Substitutions in a nanobody designed against a plant cyclase-like protein

The target was the probable RNA 3'-terminal phosphate cyclase-like protein of Arabidopsis thaliana.

Target sequence: MVMMKKMKGSQSFRQRLLLSTLSSTPISIDEIRADETIPGLRPHEVNLLRLLEIVTDDAVVDINETGTRLKYKPGTIVGGKNLVHSCSLSRSIGYYLEPLLLLGLFGKKPLSIRLKGITNDPRDASVDTFRSTTLNIIKRFGVPAEDLELKIEARGVAPNGGGEVLLTVPNIKTLSAVHWVEEGMVKKIRGTTFSTRVTSDFEHSMRFAARGIFNNLLPDVHIFQDHRAGAQAGKSPGYGISLAAETTTGCFISADTTVSCERPDETGELDVEKKERSPAEDTGVEVASWLLQEIEKGGVVDSTHQGLLFLLCALSEQDVSKVRVGTLSPYAVETLRNIKEFLGVKFAIKPDPLTGTVILKCTGSGLINLSRKLS

Starting nanobody, numbered sequentially along the chain: EVQLVESGGGLVQPGRSLTLSCAASGFTFSNYAYGWYRQAPGKQRELVAAISGGSTIYADSVKGRFTISRDNAKNSIYLQMNSLRPEDTALYYCARGRKYFVTYFDYWGQGTQVTVSS

Here is the predicted structure of the unmutated complex.
Amino acid sequence: MVMMKKMKGSQSFRQRLLLSTLSSTPISIDEIRADETIPGLRPHEVNLLRLLEIVTDDAVVDINETGTRLKYKPGTIVGGKNLVHSCSLSRSIGYYLEPLLLLGLFGKKPLSIRLKGITNDPRDASVDTFRSTTLNIIKRFGVPAEDLELKIEARGVAPNGGGEVLLTVPNIKTLSAVHWVEEGMVKKIRGTTFSTRVTSDFEHSMRFAARGIFNNLLPDVHIFQDHRAGAQAGKSPGYGISLAAETTTGCFISADTTVSCERPDETGELDVEKKERSPAEDTGVEVASWLLQEIEKGGVVDSTHQGLLFLLCALSEQDVSKVRVGTLSPYAVETLRNIKEFLGVKFAIKPDPLTGTVILKCTGSGLINLSRKLS
Amino acid sequence: EVQLVESGGGLVQPGRSLTLSCAASGFTFSNYAYGWYRQAPGKQRELVAAISGGSTIYADSVKGRFTISRDNAKNSIYLQMNSLRPEDTALYYCARGRKYFVTYFDYWGQGTQVTVSS
Repeated sequence: MVMMKKMKGSQSFRQRLLLSTLSSTPISIDEIRADETIPGLRPHEVNLLRLLEIVTDDAVVDINETGTRLKYKPGTIVGGKNLVHSCSLSRSIGYYLEPLLLLGLFGKKPLSIRLKGITNDPRDASVDTFRSTTLNIIKRFGVPAEDLELKIEARGVAPNGGGEVLLTVPNIKTLSAVHWVEEGMVKKIRGTTFSTRVTSDFEHSMRFAARGIFNNLLPDVHIFQDHRAGAQAGKSPGYGISLAAETTTGCFISADTTVSCERPDETGELDVEKKERSPAEDTGVEVASWLLQEIEKGGVVDSTHQGLLFLLCALSEQDVSKVRVGTLSPYAVETLRNIKEFLGVKFAIKPDPLTGTVILKCTGSGLINLSRKLS
Repeated sequence: EVQLVESGGGLVQPGRSLTLSCAASGFTFSNYAYGWYRQAPGKQRELVAAISGGSTIYADSVKGRFTISRDNAKNSIYLQMNSLRPEDTALYYCARGRKYFVTYFDYWGQGTQVTVSS
């Protein structure tokens, strides 16, 4: 007897697949962009389904001819080594890293996978943000630090990508609940600029502009250059900057952006409109200002990591997690709804008017990796 | 107009206690971080303690002896100084900075003198 959870629309596609797989809940999604000029699943969404088939056993994926209906029966998460996946260029590698990080934790074997595609794009968190911030958030929940790693082998930007990363994720038995309410104070800022197939002077300009802002706030500011040439520069010209603040209590707050001239739309077709490039100095100021805004919102994570934080709390052991965040983003609210729908976990939400932040509490679902192998 | 007004300084014997106060006005008190700095004759200003939200930082030389606190209802910041030593003698400044940043500050009070001597 197969009981499929019935859903509609294209919203939350990545989270629905993630939660379906982690909870072993078959899903049926209808009316996927059914009224749009180009209906159905996008190339990056189909590509995510192919990735799930690589890292799981016995997944069943049934997509109708127009892509407007998906039936998904999740498989068993296996993981494994020497895996390679070519990501669709309609979104960046970051689109795939988010679900893959959580799936890898609950695999039969540790995950080691090479992902090829776009490393840096403004539509998704960059591989730099994953390395500087996202991995550190995950480690707070009891994940072994030395076994959770992201290596940037080559950089690639829109439209043609050519980037490559190596992700390693340990398999664990459970995630630990957390009591994480103290933001601390910013003690250091680290960053990375990159450039591919453009002058490295763009990196210097971005770095100089960002340091000009931060040097008035704290002394411990280091922004590293990562100019790539040859095969490591990917196939398209671009540049960007990723910044992260670390606090005295071990919080990481980040912001990043990438500049490129052309990029595929979500259907996979190139956006042939020419985009005016931002001056590199303005890009540095923009990302530095965005980082400061995220810090000022308060909370133990930036607004873009709220969803991940709540997923980790909800997947953790059957104990209380308590976390502080800034104003909930629309994506974070959607994440809370999906968590309740798939895991049955409800968060208690209590505003803190003295700080303008919000406290969330839940009892984790107690997900246990029953298939885990210790090698 | 932003104002930070320190009070509570004075002459005190070693081993005794003092409480410094800083009254803030001209801005929304809860939107900022605050610190106490001190400057001894012939020396540079040094951070003594700082507070932002519920988080505090102390200089190593005062840990366990000094406590920073704030009262949002009174728009005030306090420094409780216990077990005072002659080397704590300095002009003590209240400062305001960007929320969550406690290394560099953008506005300073006039200072209040603390002298610890037998």

All structures and binding effects described here were predicted by computation, not measured.

In the first step, introducing S52Y, S55L, Y100R and T103M into the binder was predicted to impair binding severely, so the starting design remained the current lead. Binder Y100 had lain against target I295, E296 and G298 and hydrogen-bonded to E183. The two serines had touched target M185, and T103 had met target L218 and P219. The variant could not be placed reliably, and no single substitution could be blamed.

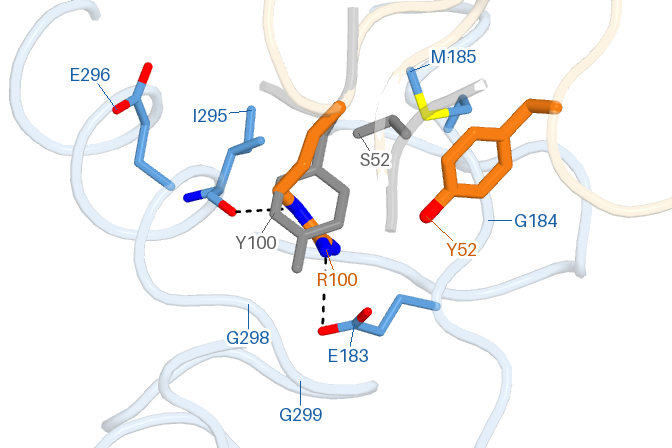
Y100R and S52Y near target E183, M185, I295 and E296, with old side chains gray, new ones orange and target residues blue. Only one of the repeated predictions is pictured each time, with dashes for its possible hydrogen bonds; only those that persist from model to model count as bonds in the text.

Within the binder, the N31S and S52A changes decreased predicted affinity and were dropped. Position 31 made no lasting contact either way. Alanine 52 still touched target M185, although binder Y104 lost target N215. The serine hydroxyl may have mattered, but the contacts gave no clear explanation.

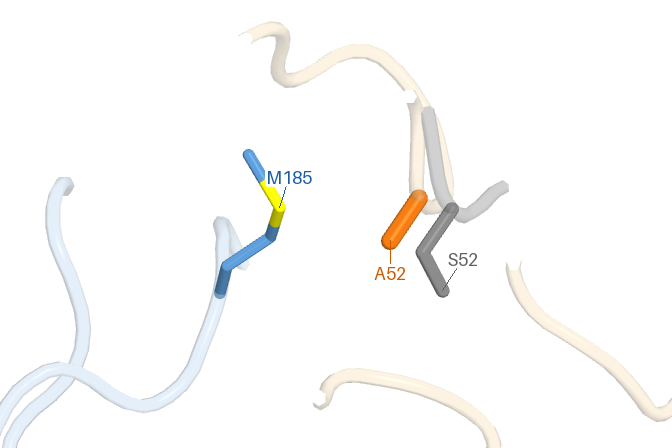
S52A beside target M185.

Binding was next assessed for the N31S, G54K and T103E variant, which was predicted to bind less strongly than the current lead. The new lysine rested against target E182, but glutamate 103 kept only target P219 and lost L218. Binder R98 and Y104 also lost contacts along target N215 to L218, suggesting that this largely nonpolar patch was less well covered.

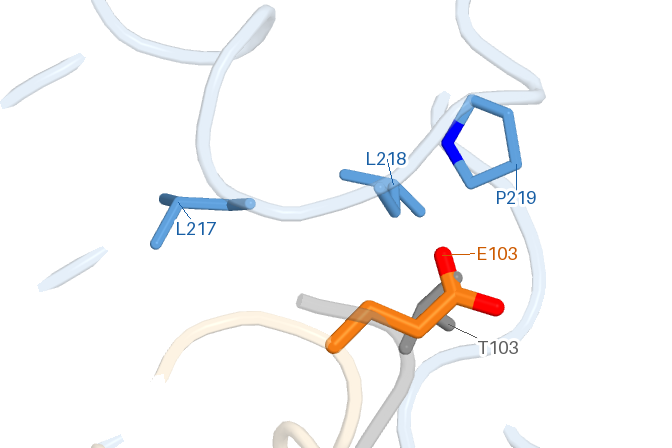
T103E beside target L217, L218 and P219.

When introduced together, S30W, A50E, K99Q and T103S greatly impaired modelled binding. The tryptophan reached target G356 and the glutamate met target M185. However, glutamine 99 lacked the lysine's hydrogen bond to the target T355 backbone, serine 103 made no stable contact, and binder S55 let go of target G184 and M185. New hydrogen bonds elsewhere apparently did not compensate.

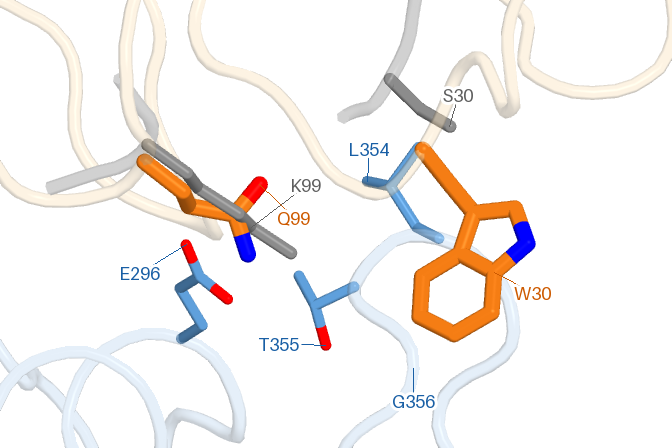
K99Q and S30W with target E296, L354, T355 and G356.

The combination of S30N, N31S, T103N, F105M and Y107V increased the binder's predicted affinity, and this variant became the current lead. Asparagine 103 retained the threonine's contacts with target L218 and P219, while asparagine 30 only grazed target L354. The other substituted residues stayed off the target, and binder S55 lost its contact with target M185. These contacts did not account for the gain.

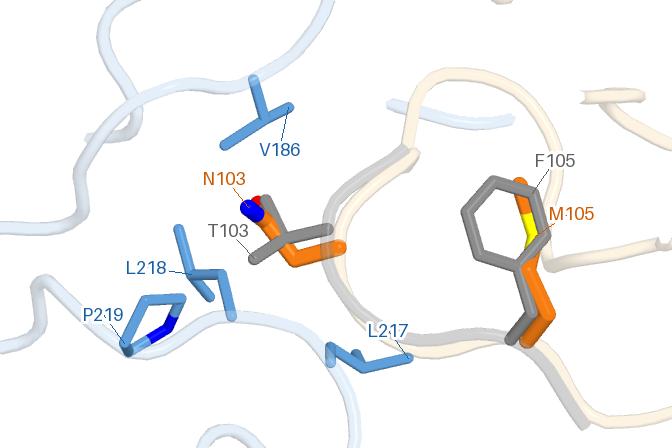
T103N and F105M with target V186, L217, L218 and P219.

Assessed next, the K99N and F101M variant was expected to bind far less strongly than the current lead. Asparagine 99 hydrogen-bonded to the backbone of target E296 instead of T355. Methionine 101 occupied the phenylalanine's hydrophobic site among target V186, L217, L292 and I295, while binder I57, R98 and Y100 each lost a contact. The shorter reach at 99, the missing ring at 101, or both could have been responsible.

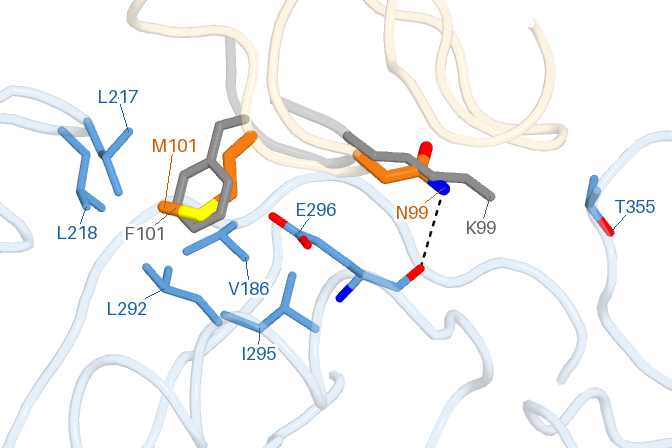
F101M and K99N among target V186, L217, L292, I295, E296 and T355.

Introducing N103D and Y104W impaired computed binding. Aspartate 103 kept the asparagine's partners. Binder Y104, however, had spanned target N215 through P219, whereas tryptophan touched only N216 and L217. The larger ring may have fitted this surface poorly, although the step did not separate the two substitutions.

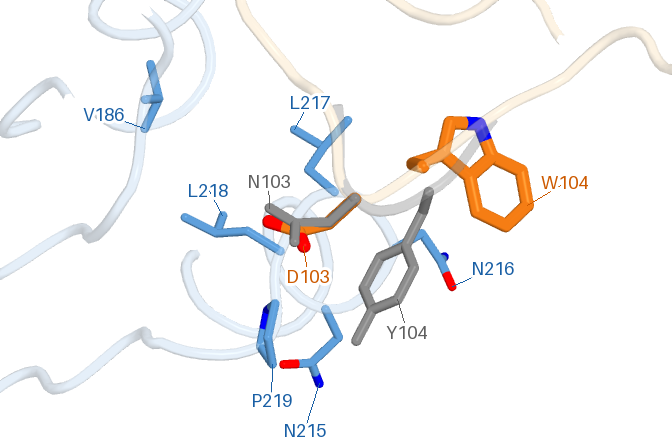
Y104W and N103D along target N215 to P219.

The N30S and I57M changes slightly increased predicted affinity and were carried forward. Restoring serine 30 removed a marginal contact with target L354, and methionine 57 lay against target M185 as isoleucine had. Hydrogen bonds appeared elsewhere, from the binder G54 backbone to target E183 and from framework residue N72 to the target L354 backbone, so the benefit may have been indirect.

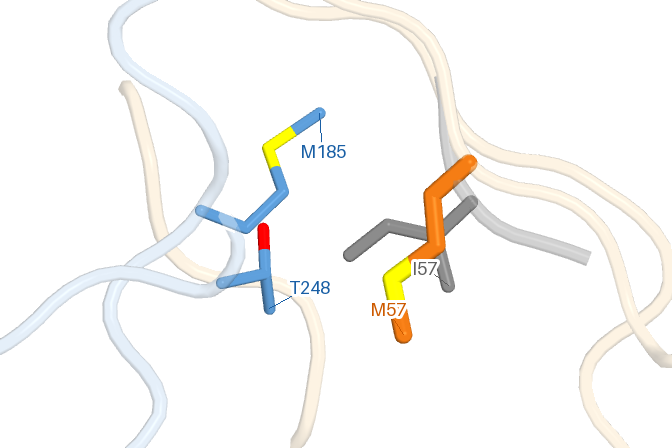
I57M near target M185 and T248.

When K99Y was assessed alone, the variant was predicted to bind far less strongly than the current lead. Lysine had hydrogen-bonded to the target T355 backbone, and with tyrosine no dependable binding arrangement emerged. A rigid, neutral ring probably could not replace a flexible, positively charged side chain close to the target's acidic E296.

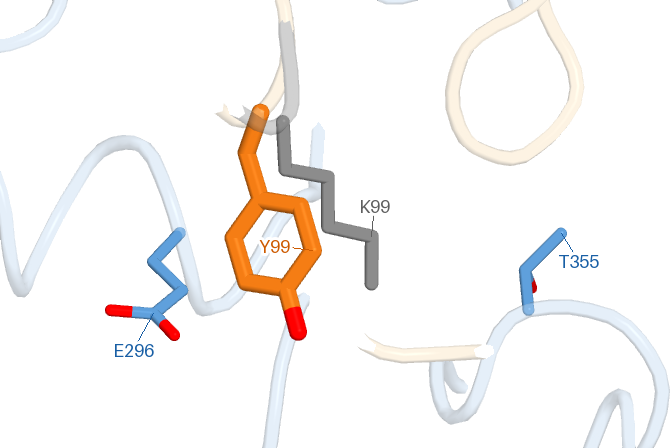
K99Y with target E296 and T355.

Placed in the binder together, Y34M and N103D had essentially no effect on predicted binding and were not retained. Position 34 did not engage the target, and aspartate 103 still met target L218 and P219, although the hydrogen bond from binder G54 disappeared. This tolerance of aspartate pointed to Y104W as the likelier cause of the loss when it had accompanied N103D.

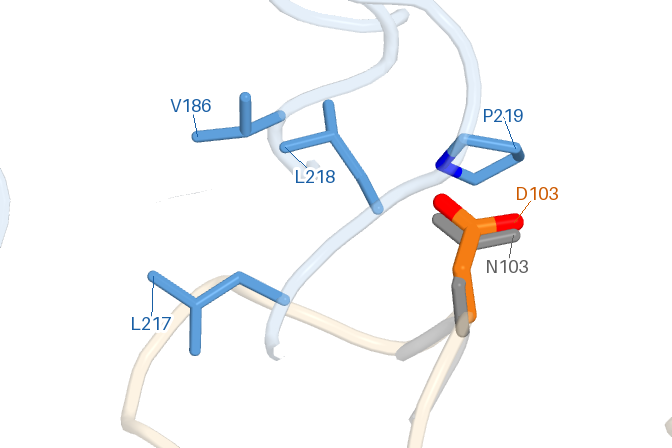
N103D beside target L217, L218 and P219.

The Y34M, M57I and N103D changes left expected affinity about the same, and the current lead stood. Isoleucine 57 kept the contact with target M185 and aspartate 103 kept its partners, while the hydrogen bonds from binder G54 and N72 were absent. Differing from the previous variant only at 57, this one suggested that either hydrophobic residue would serve there.

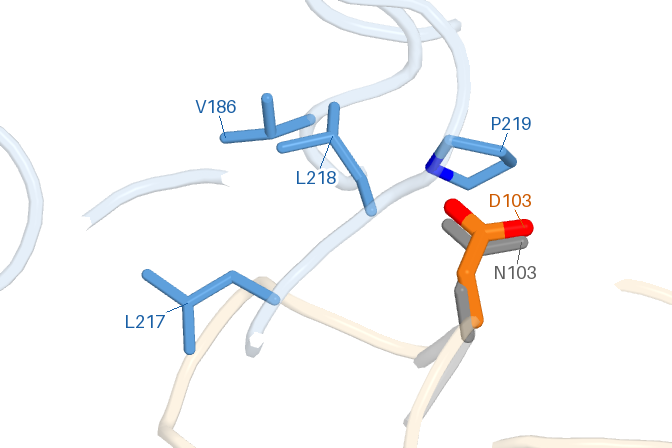
N103D with target V186 and L217 to P219.

Binding was then assessed for the Y34L and M57I variant, which was predicted to bind more strongly and became the current lead. Isoleucine 57 now reached target T248 as well as M185, and binder N72 settled against target L354. Leucine 34 made no stable target contact. Since M57I had seemed neutral before, the leucine may have helped by adjusting the binding loops, but it was never tested alone.

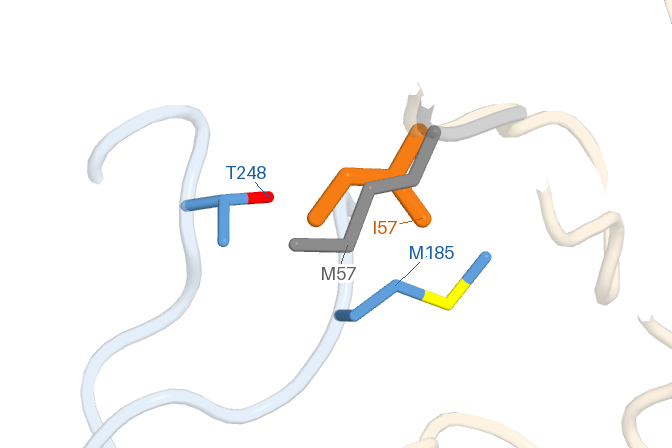
M57I near target M185 and T248.

When introduced into this binder, G54K and R98L severely impaired modelled binding. Lysine 54 touched target T355, but both it and neighboring S55 lost their hydrogen bonds to target E183. Leucine 98 retained the arginine's contact with target L217 but not L292. Glycine's backbone freedom and arginine's length were both plausible losses.

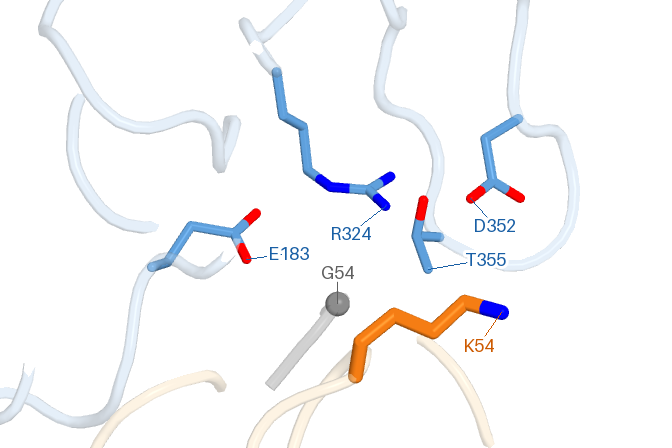
G54K among target E183, R324, D352 and T355.

Within the binder, the K99T change sharply decreased predicted affinity and was discarded. Lysine had stretched along target E296 to hydrogen-bond with the T355 backbone, whereas the threonine variant could not be positioned with any certainty. A short, branched, uncharged side chain presumably could not make the same connection.

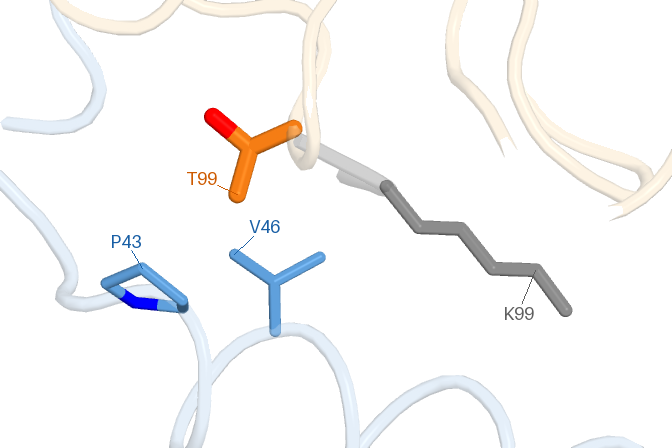
K99T, with the old binder overlaid on the new pose, near target P43 and V46.

The best design was the one produced by the Y34L and M57I step. It differed from the start by N31S, Y34L, T103N, F105M and Y107V, had a confidently modelled interface, and was predicted to bind far better.

Final sequence: EVQLVESGGGLVQPGRSLTLSCAASGFTFSSYALGWYRQAPGKQRELVAAISGGSTIYADSVKGRFTISRDNAKNSIYLQMNSLRPEDTALYYCARGRKYFVNYMDVWGQGTQVTVSS

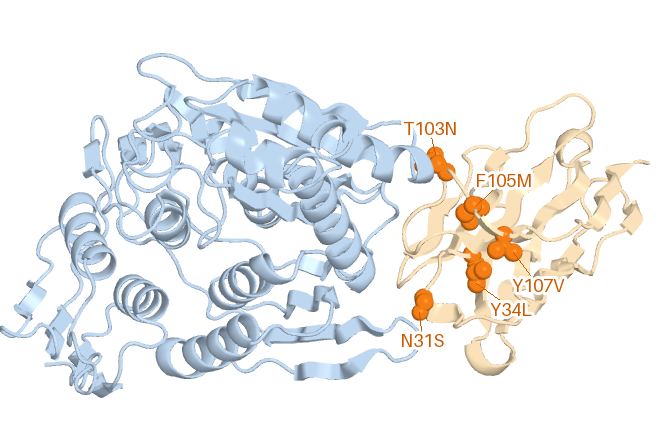
The final complex, with the target pale blue, the binder pale orange and side chains that differ from the start as orange spheres.

For this target, the predictions favored an interface carried by binder residues 98 to 104 in CDR3. The clearest preference was for lysine at 99, reaching past target E296 to T355; every variant that replaced it fared far worse. Around it, the best design kept a long R98 against target L217 and L292, Y100 hydrogen-bonded to target E183 and the V186 backbone, and aromatic F101 in the hydrophobic site. Asparagine or aspartate suited position 103 beside target L218 and P219, with Y104 spread along the same stretch.

In CDR2, the predictions favored small residues at 52, 54 and 55 against target E183 to M185, and isoleucine or methionine at 57 over target M185. Substitutions outside the interface accompanied the gains and appeared worth exploring. The changes to avoid were replacement of K99 above all and, on the weaker evidence of combined substitutions, bulky residues at 52, 54 or 55, glutamate or serine at 103, and replacement of S52, R98, Y100, F101 or Y104.